The starting design is a 72-residue minibinder that lays its second and third helices against a helical surface of the flagellar protein FliJ from Aliikangiella.

Target: MVRSKRLKPIKKLAQNNEKAAAKALGESLDNHKQELQKLNQLEQYRIEYLTEMEEKVKAGVSGAALQHYHQFLNKLNLAITQQKDVIQKSTEQVDINQDQWKSKHSRTKAISQVMTKIKDKEVKQKEKKESAQIDEMSTQAFIRRQNSNGLG

Starting binder: SSEEIKELMRQIEEIRREAKRAKKNGEDTSDLLAEAKKLFRKLLREALFQNKSPEYLSYLLNFFIPVEKDIQ

Backbone model:
Amino acid sequence: MVRSKRLKPIKKLAQNNEKAAAKALGESLDNHKQELQKLNQLEQYRIEYLTEMEEKVKAGVSGAALQHYHQFLNKLNLAITQQKDVIQKSTEQVDINQDQWKSKHSRTKAISQVMTKIKDKEVKQKEKKESAQIDEMSTQAFIRRQNSNGLG
Amino acid sequence: SSEEIKELMRQIEEIRREAKRAKKNGEDTSDLLAEAKKLFRKLLREALFQNKSPEYLSYLLNFFIPVEKDIQ
């Protein structure tokens, strides 16, 4: 009849699994944020570089210098494209970790609900026993008082 | 060369240390942030000129992002 006590280790295991999934999700969110910051830095640099290139072209630039600007811009664009691919993969990892957390959270919630129902039954049964015990004590006190007073 | 990249990284670290001191004294760090960003643009340019890998560029970005945060 002590069924809520049997569920405590199962609830603890479910809670630990949920905490691990929450930690993994948090780490993937931090990684995603870091990868976005890298893209922002590269894109800011690309904008500043294009501005510099336009100024040099207006001031007069050799064909060799212009070819150098184009070669550098191609490398920068490749780095940006590769970083966008990294960000897409980090988004997919966040989605995976979020689904795993939702699954673990649902299991913890289900176990907690079952434990609450069993515990409520145990509390009601204990209250029933206590009420019967108090009624018995009152009956015995009445019998003792009747005997000691000699009502008769 | 790798010596140029190392020197630029050292200069950026020095700016971070100076920004830390300025913050302790309640001083503005906007000029230090601007100079650190200028040095980092030179660092990226040098790395791309040397044909450093995308992995190396990621390393440099991982280096600079916390430095920028510390200066702000």
């Amino acid at each position: 009849m002590v069924r809520s006590k049997r569920l405590k280790p199962i609830k603890k295991l479910a809670q630990n699994n949920e905490k691990a999934a929450a930690k993994a999700l948090g780490e993937s969110l931090d990684n995603h944020k870091q990868e976005l910051q890298k893209l922002n830095q590269l894109e800011q640099y690309r904008i500043e570089y294009l501005t510099e290139m336009e100024e040099k072209v207006k001031a007069g630039v050799s064909g060799a210098a212009l070819q150098h600007y184009h070669q550098f811009l191609n490398k920068l664009n490749l780095a940006i494209t590769q970083q966008k691919d990294v960000i897409q993969k980090s988004t997919e990892q966040v989605d995976i970790n979020q689904d795993q957390w939702k699954s673990k959270h649902s299991r913890t919630k289900a176990i907690s609900q079952v434990m609450t129902k069993i515990k409520d039954k145990e509390v009601k049964q204990k209250e029933k026993k206590e009420s019967a015990q108090i009624d018995e004590m009152s009956t015995q006190a009445f019998i003792r008082r009747q005997n000691s007073n000699g009502l008769g | 060369s790798s010596e140029e990249i190392k020197e630029l990284m050292r200069q950026i670290e020095e700016i971070r240390r100076e920004a830390k001191r300025a913050k302790k004294n309640g001083e503005d760090t906007s000029d230090l942030l601007a100079e650190a960003k200028k040095l980092f643009r030179k660092l990226l340019r040098e790395a791309l000129f040397q044909n450093k890998s995308p992995e190396y560029l990621s390393y440099l970005l991982n280096f600079f992002i916390p430095v920028e945060k510390d200066i702000q």

Binder helix 2 faces the target's Y45, E48, E52, F72 and L76, the following loop reaches K75, and helix 3 runs along Q37, K38, Q41 and L42. All structures and binding effects described here are predicted, not measured. Each variant is built from, and compared with, the incumbent, the best design so far.

## Position 58

Does S58E improve affinity? No, predicted affinity drops sharply. This helix 3 serine hydrogen-bonds to the target's K38. Glutamate might seem a natural partner for lysine, but the variant has no reliable placement, perhaps because the longer side chain does not fit.

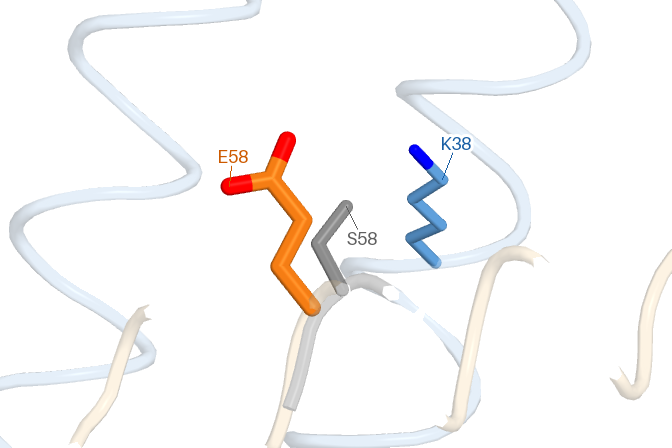
S58E beside target K38, with the old side chain gray, the new one orange and target residues blue. Dashes in these pictures mark polar contacts in a single prediction; the text counts only contacts that most of the models share.

## Position 41

Is there any binding benefit from R41P? None, it is a large predicted liability. The helix 2 arginine rests against the target's Y45 and forms a salt bridge with E48. Proline probably disrupts the helix, and no dependable complex emerges.

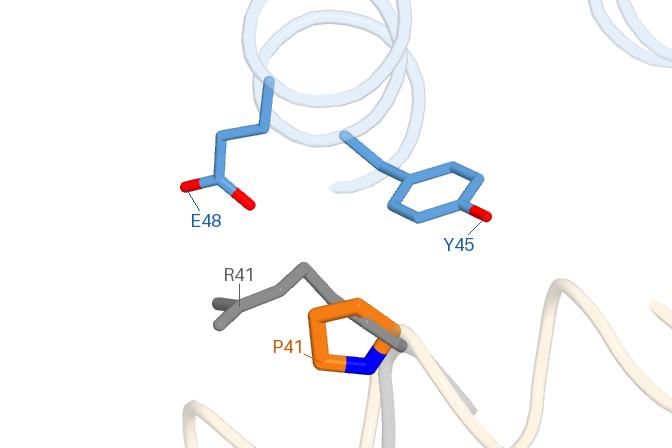
R41P with target Y45 and E48.

## Position 44

What is the expected outcome of L44I? Binding is likely much impaired. The helix 2 leucine leans on the target's Y45, whereas the variant's position is uncertain. Isoleucine is equally hydrophobic but branches nearer the backbone, so shape may be the problem.

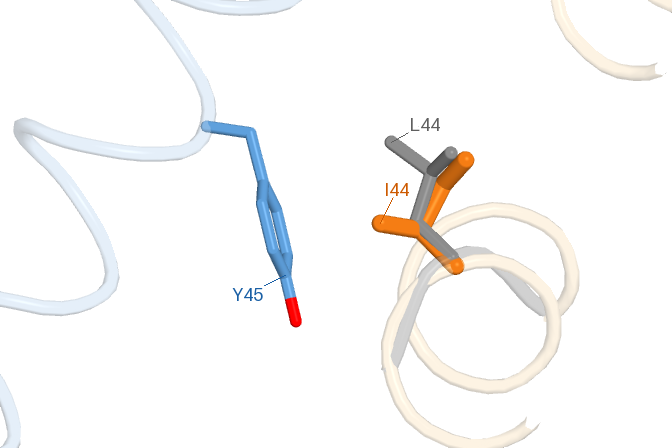
L44I with target Y45.

## Position 49

Does the F49E variant bind less well than the incumbent? No, it is predicted to bind far better. The helix 2 phenylalanine only grazes the target's H68 and K75, while glutamate settles against F72. An acid may suit those histidine and lysine neighbours. Although binder F64 loses touch with target Q41, F49E is carried forward.

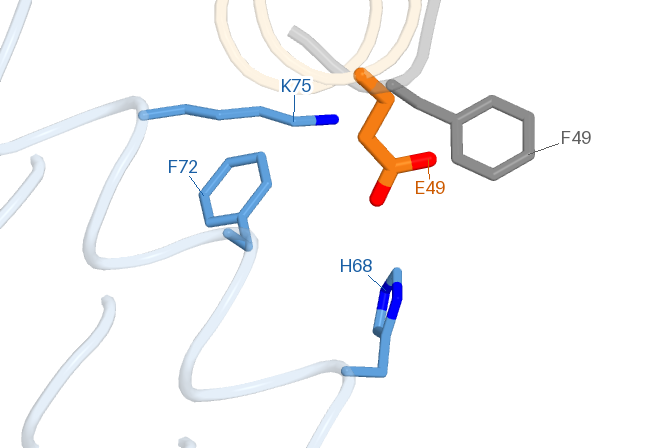
F49E with target H68, F72 and K75.

## Positions 41, 68 and 72

Do R41F, E68Q and Q72E together improve affinity? Yes, predicted affinity rises. Phenylalanine gives up the salt bridge but lies across the target's Q44, Y45 and E48. Binder Q68, in helix 3, keeps the hydrogen bond to target Q41, which binder F64 touches again. The binder's last residue makes no lasting contact either way. No single mutation can be credited, and all three are kept.

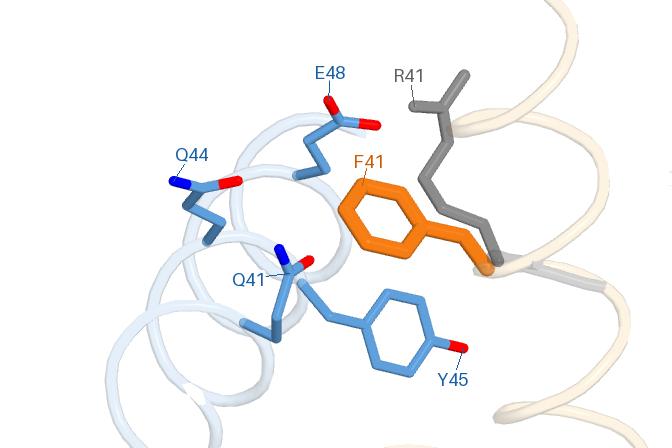
R41F with target Q41, Q44, Y45 and E48.

## Position 37

Does K37R bring any benefit? Neither benefit nor harm is predicted. The helix 2 lysine brushes the target's Q44, and arginine hydrogen-bonds to it. Such a bond may merely replace one with water. The incumbent stays.

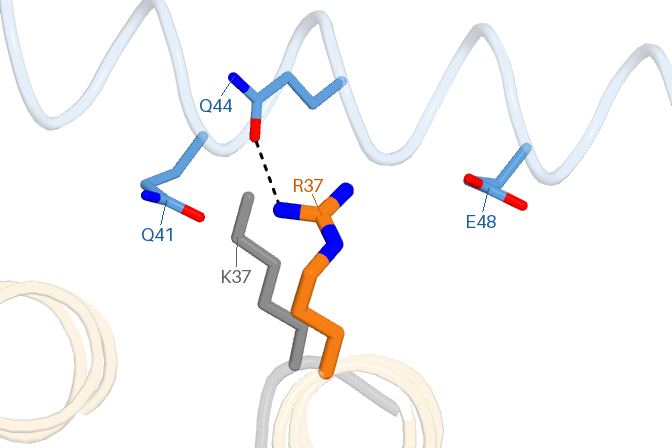
K37R with target Q41, Q44 and E48.

## Position 48

How is L48F expected to compare with the incumbent? Binding is likely impaired. The helix 2 leucine nestles against the target's F72, K75 and L76, with a backbone hydrogen bond to K75. Phenylalanine also reaches Y45 and A79 but loses that bond, while binder E49 and F64 lose their contacts with target F72 and Q41. The ring may be too bulky.

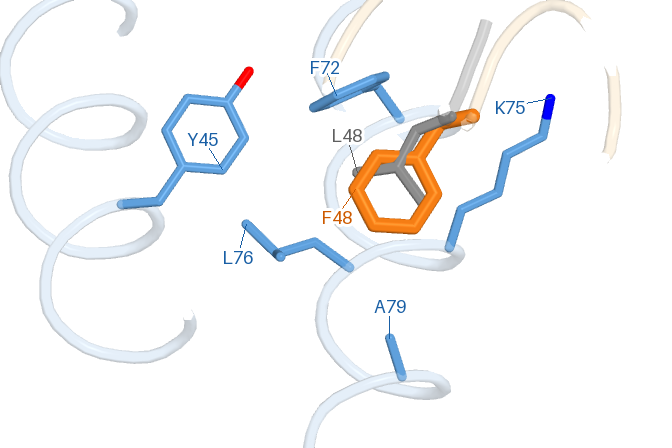
L48F with target Y45, F72, K75, L76 and A79.

## Positions 45, 51 and 62

Does the variant with R45N, N51W and N62E bind less well? Yes, far less well in the prediction. Binder R45, in helix 2, hydrogen-bonds to target Y45, touches Y49 and F72, and forms a salt bridge with E52. The binder's loop residue N51 and helix 3 residue N62 hydrogen-bond to target K75 and K38, respectively. The variant cannot be placed reliably, and the blame cannot be divided.

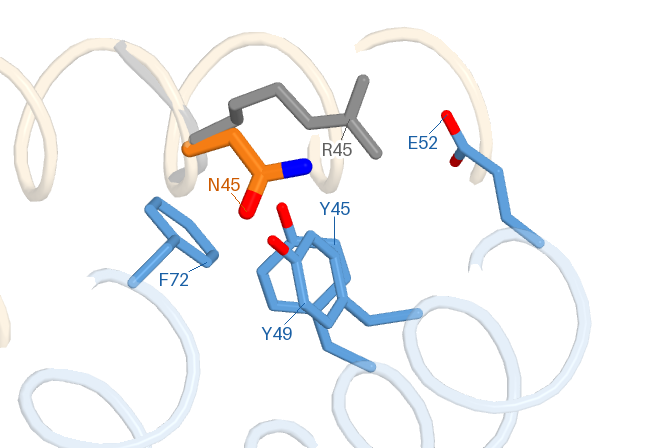
R45N, with the variant laid onto the earlier design's pose, beside target Y45, Y49, E52 and F72.

## Position 65

Does I65H raise affinity? No, computed affinity falls steeply. The helix 3 isoleucine sits against the target's Q37 and K38. A polar ring may fit their aliphatic stems poorly, and the variant finds no convincing arrangement.

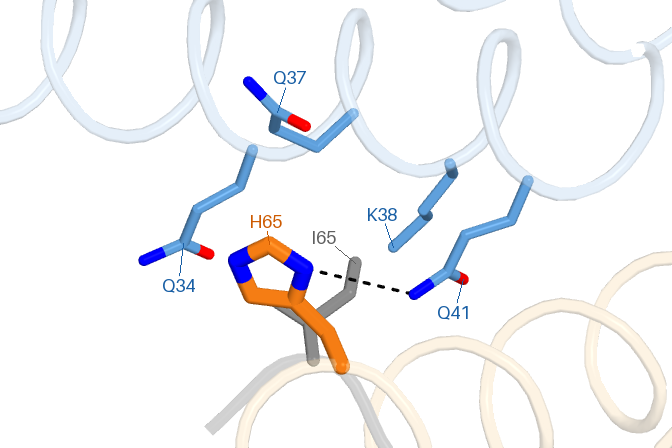
I65H with target Q34, Q37, K38 and Q41.

## Position 49 again

Is anything gained from E49Q? No, it is a predicted liability. In the incumbent, the glutamate touches the target's F72 and hydrogen-bonds to H68. Glutamine keeps only the F72 contact. Since the side chains are similar in size, the negative charge probably matters.

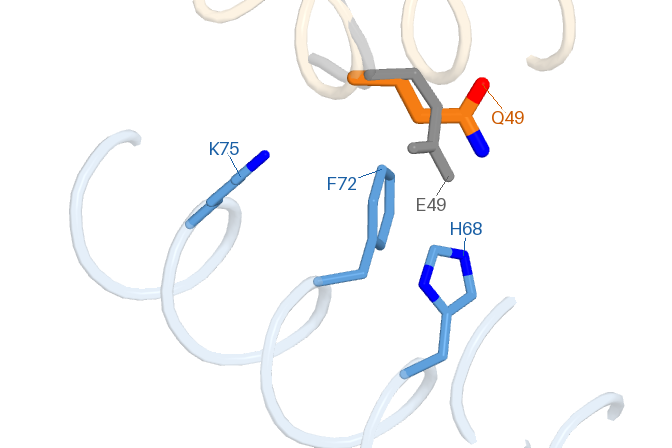
E49Q with target H68, F72 and K75.

## Position 40

What outcome is expected from F40N? Binding is likely improved. The helix 2 phenylalanine hardly reaches the target's Q41, whereas asparagine hydrogen-bonds to it, plausibly a better match for an amide. Binder L61 gains a backbone hydrogen bond to Q41 as binder Q68 loses its own bond there, and binder N62 replaces I65 in resting against target K38. This variant becomes the incumbent.

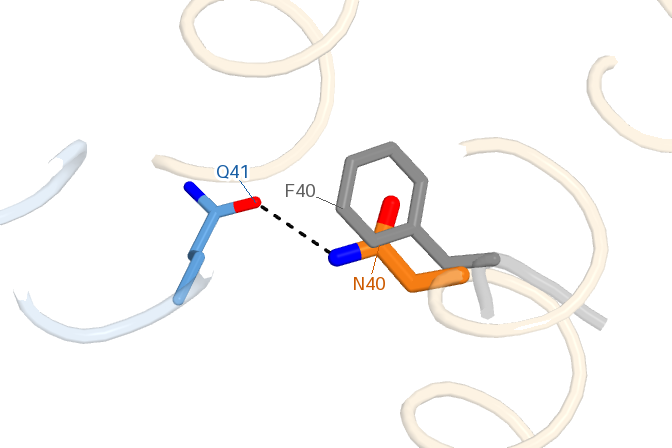
F40N with target Q41.

## Positions 40, 41 and 51

Does combining N40F, F41I and N51S weaken binding? Yes, the predicted loss is large. The original residues hydrogen-bond to target Q41, cover Q44, Y45 and E48, and hydrogen-bond to K75, respectively. No trustworthy complex results. Earlier designs dock with F40, so that reversal alone seems an unlikely explanation.

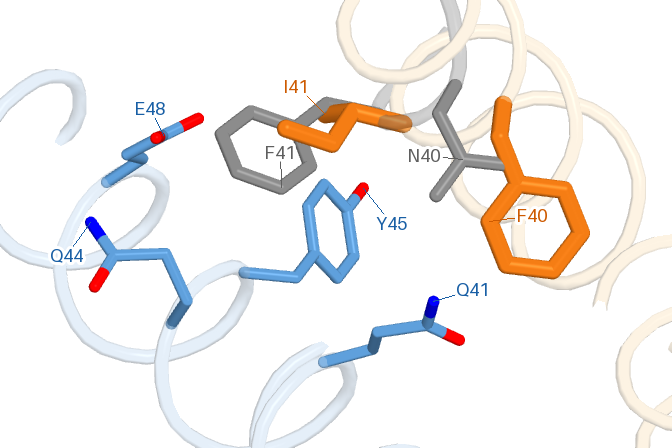
F41I and N40F with target Q41, Q44, Y45 and E48.

## Position 45

Does R45M improve affinity? No, modelled affinity drops sharply. Methionine still touches the target's F72 but loses arginine's hydrogen bond to Y45 and salt bridge with E52. Nearby, binder F41 trades target Q44 for Y49 and binder L44 reaches L42, while binder E49 and F64 lose contacts. A hydrophobic chain apparently cannot replace the charged tip.

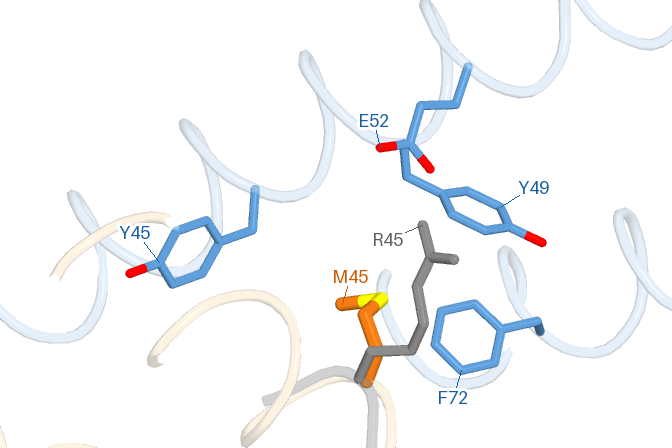
R45M with target Y45, Y49, E52 and F72.

## Position 24

Is there a binding benefit from K24E? The prediction shows neither gain nor loss. This helix 1 position makes no persistent target contact with either charge, which probably explains the indifference. The mutation is not kept.

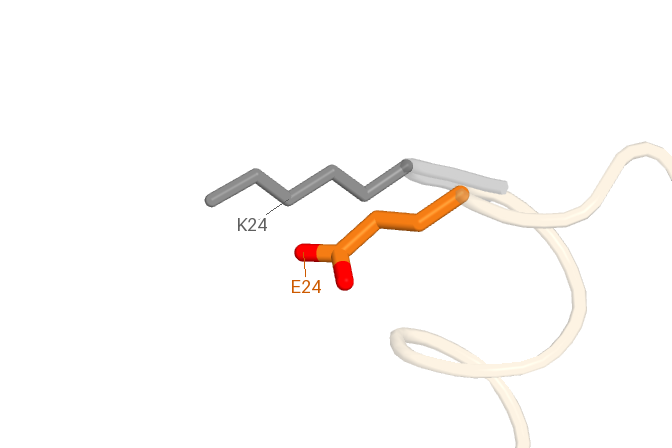
K24E, with no target residue close enough to be drawn.

## Position 65 again

How is I65F expected to fare? Binding is likely much impaired. Phenylalanine touches the target's Q37 just as isoleucine does, but neighbouring binder F64 loses target Q41. The contacts do not fully explain the drop, though the histidine result also suggests that rings fit poorly here.

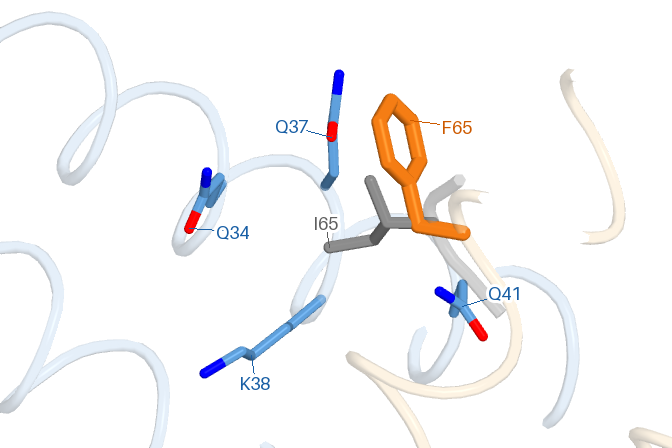
I65F with target Q34, Q37, K38 and Q41.

## Position 45 again

Does the R45E variant bind less well than the incumbent? Yes, it is predicted to bind far less well. Glutamate retains the contact with target F72 but loses arginine's links to Y45 and E52, and binder L44 also leaves Y45. Repulsion from E52 may contribute, but neutral methionine fares badly too, pointing to the loss of arginine itself.

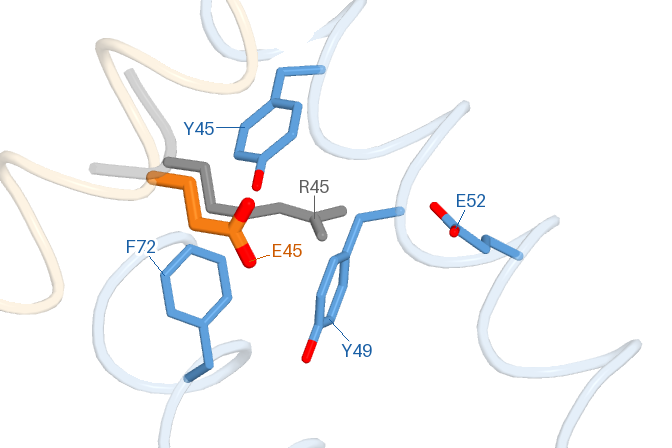
R45E with target Y45, Y49, E52 and F72.

## Position 41 again

Does F41Q increase affinity? No, predicted affinity is steady. Glutamine gives up the target's Q44 but still lies against Y45 and E48, so an aromatic ring appears unnecessary. The incumbent keeps phenylalanine.

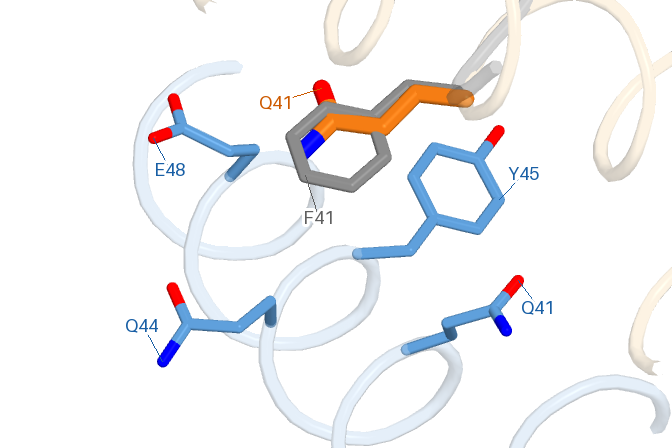
F41Q with target Q41, Q44, Y45 and E48.

## Position 54

Does P54A offer any benefit? No benefit is predicted, and no harm. Early in helix 3, both proline and alanine only skim the target's Q82, so little seems to depend on this contact. Proline stays.

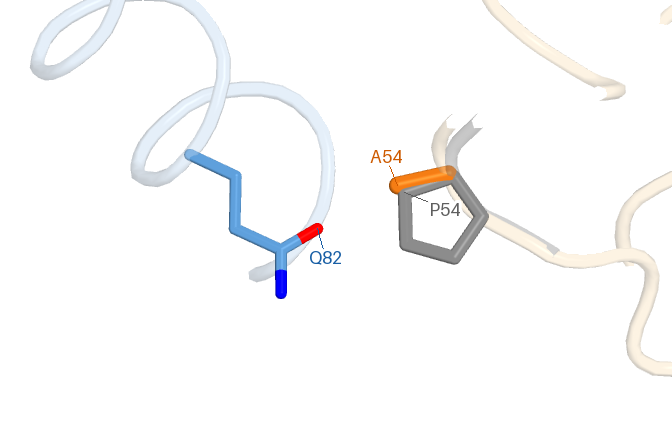
P54A with target Q82.

## Positions 57, 58 and 61

What is expected from L57V, S58N and L61F together? Binding is likely much impaired. Within helix 3, valine loses leucine's faint contact with the target's L42 and A79, while asparagine preserves the hydrogen bond to K38. Phenylalanine still meets K38, Q41 and L42 but loses the backbone bond to Q41. Binder L44 gains target L42, I65 shifts from Q37 to K38, and N62 and F64 lose contacts. The helix may be reseated, but no mutation can be singled out.

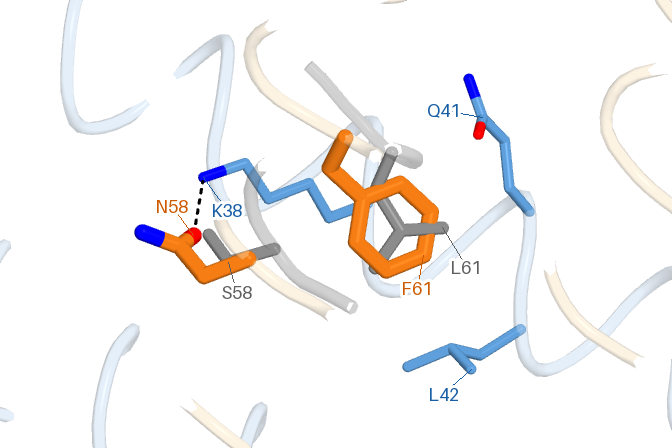
L61F and S58N with target K38, Q41 and L42.

## What this target wants

The best design overall carries F40N, R41F, F49E, E68Q and Q72E. It is predicted to bind far better than the start, with a confidently modelled interface.

Final binder: SSEEIKELMRQIEEIRREAKRAKKNGEDTSDLLAEAKKLNFKLLREALEQNKSPEYLSYLLNFFIPVQKDIE

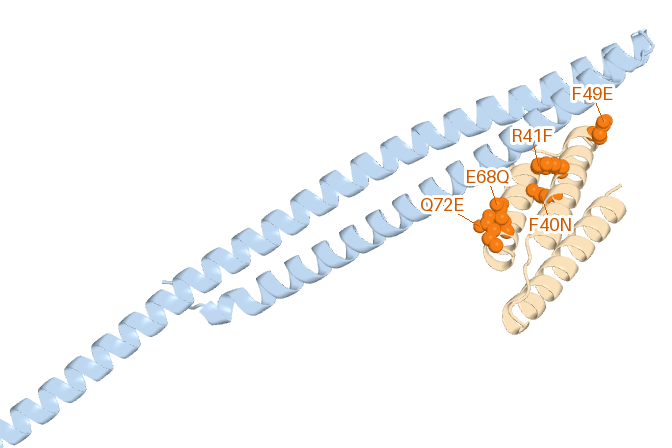
The final complex, with the target pale blue, the binder pale orange and side chains that differ from the start shown as orange spheres.

On binder helix 2, the predictions favor arginine at 45 to engage target Y45, F72 and E52, flanked by leucines at 44, against Y45, and 48, against F72 and L76. They prefer polar residues to phenylalanine at 40 and 49: asparagine facing target Q41, and glutamate beside F72 and H68. Position 41 accepts phenylalanine or glutamine over target Y45 and E48.

On helix 3, they favor serine at 58 for target K38 and isoleucine at 65 against Q37. Binder N51, L61, N62 and F64 complete the interface, though none is tested alone. Positions 24, 37 and 54 tolerate the mutations tried.

The predictions argue against replacing binder R45, and against proline at 41, isoleucine at 44, glutamate at 58 and rings at 48 or 65. Close fit and well-placed polar partners appear to count for more than added bulk.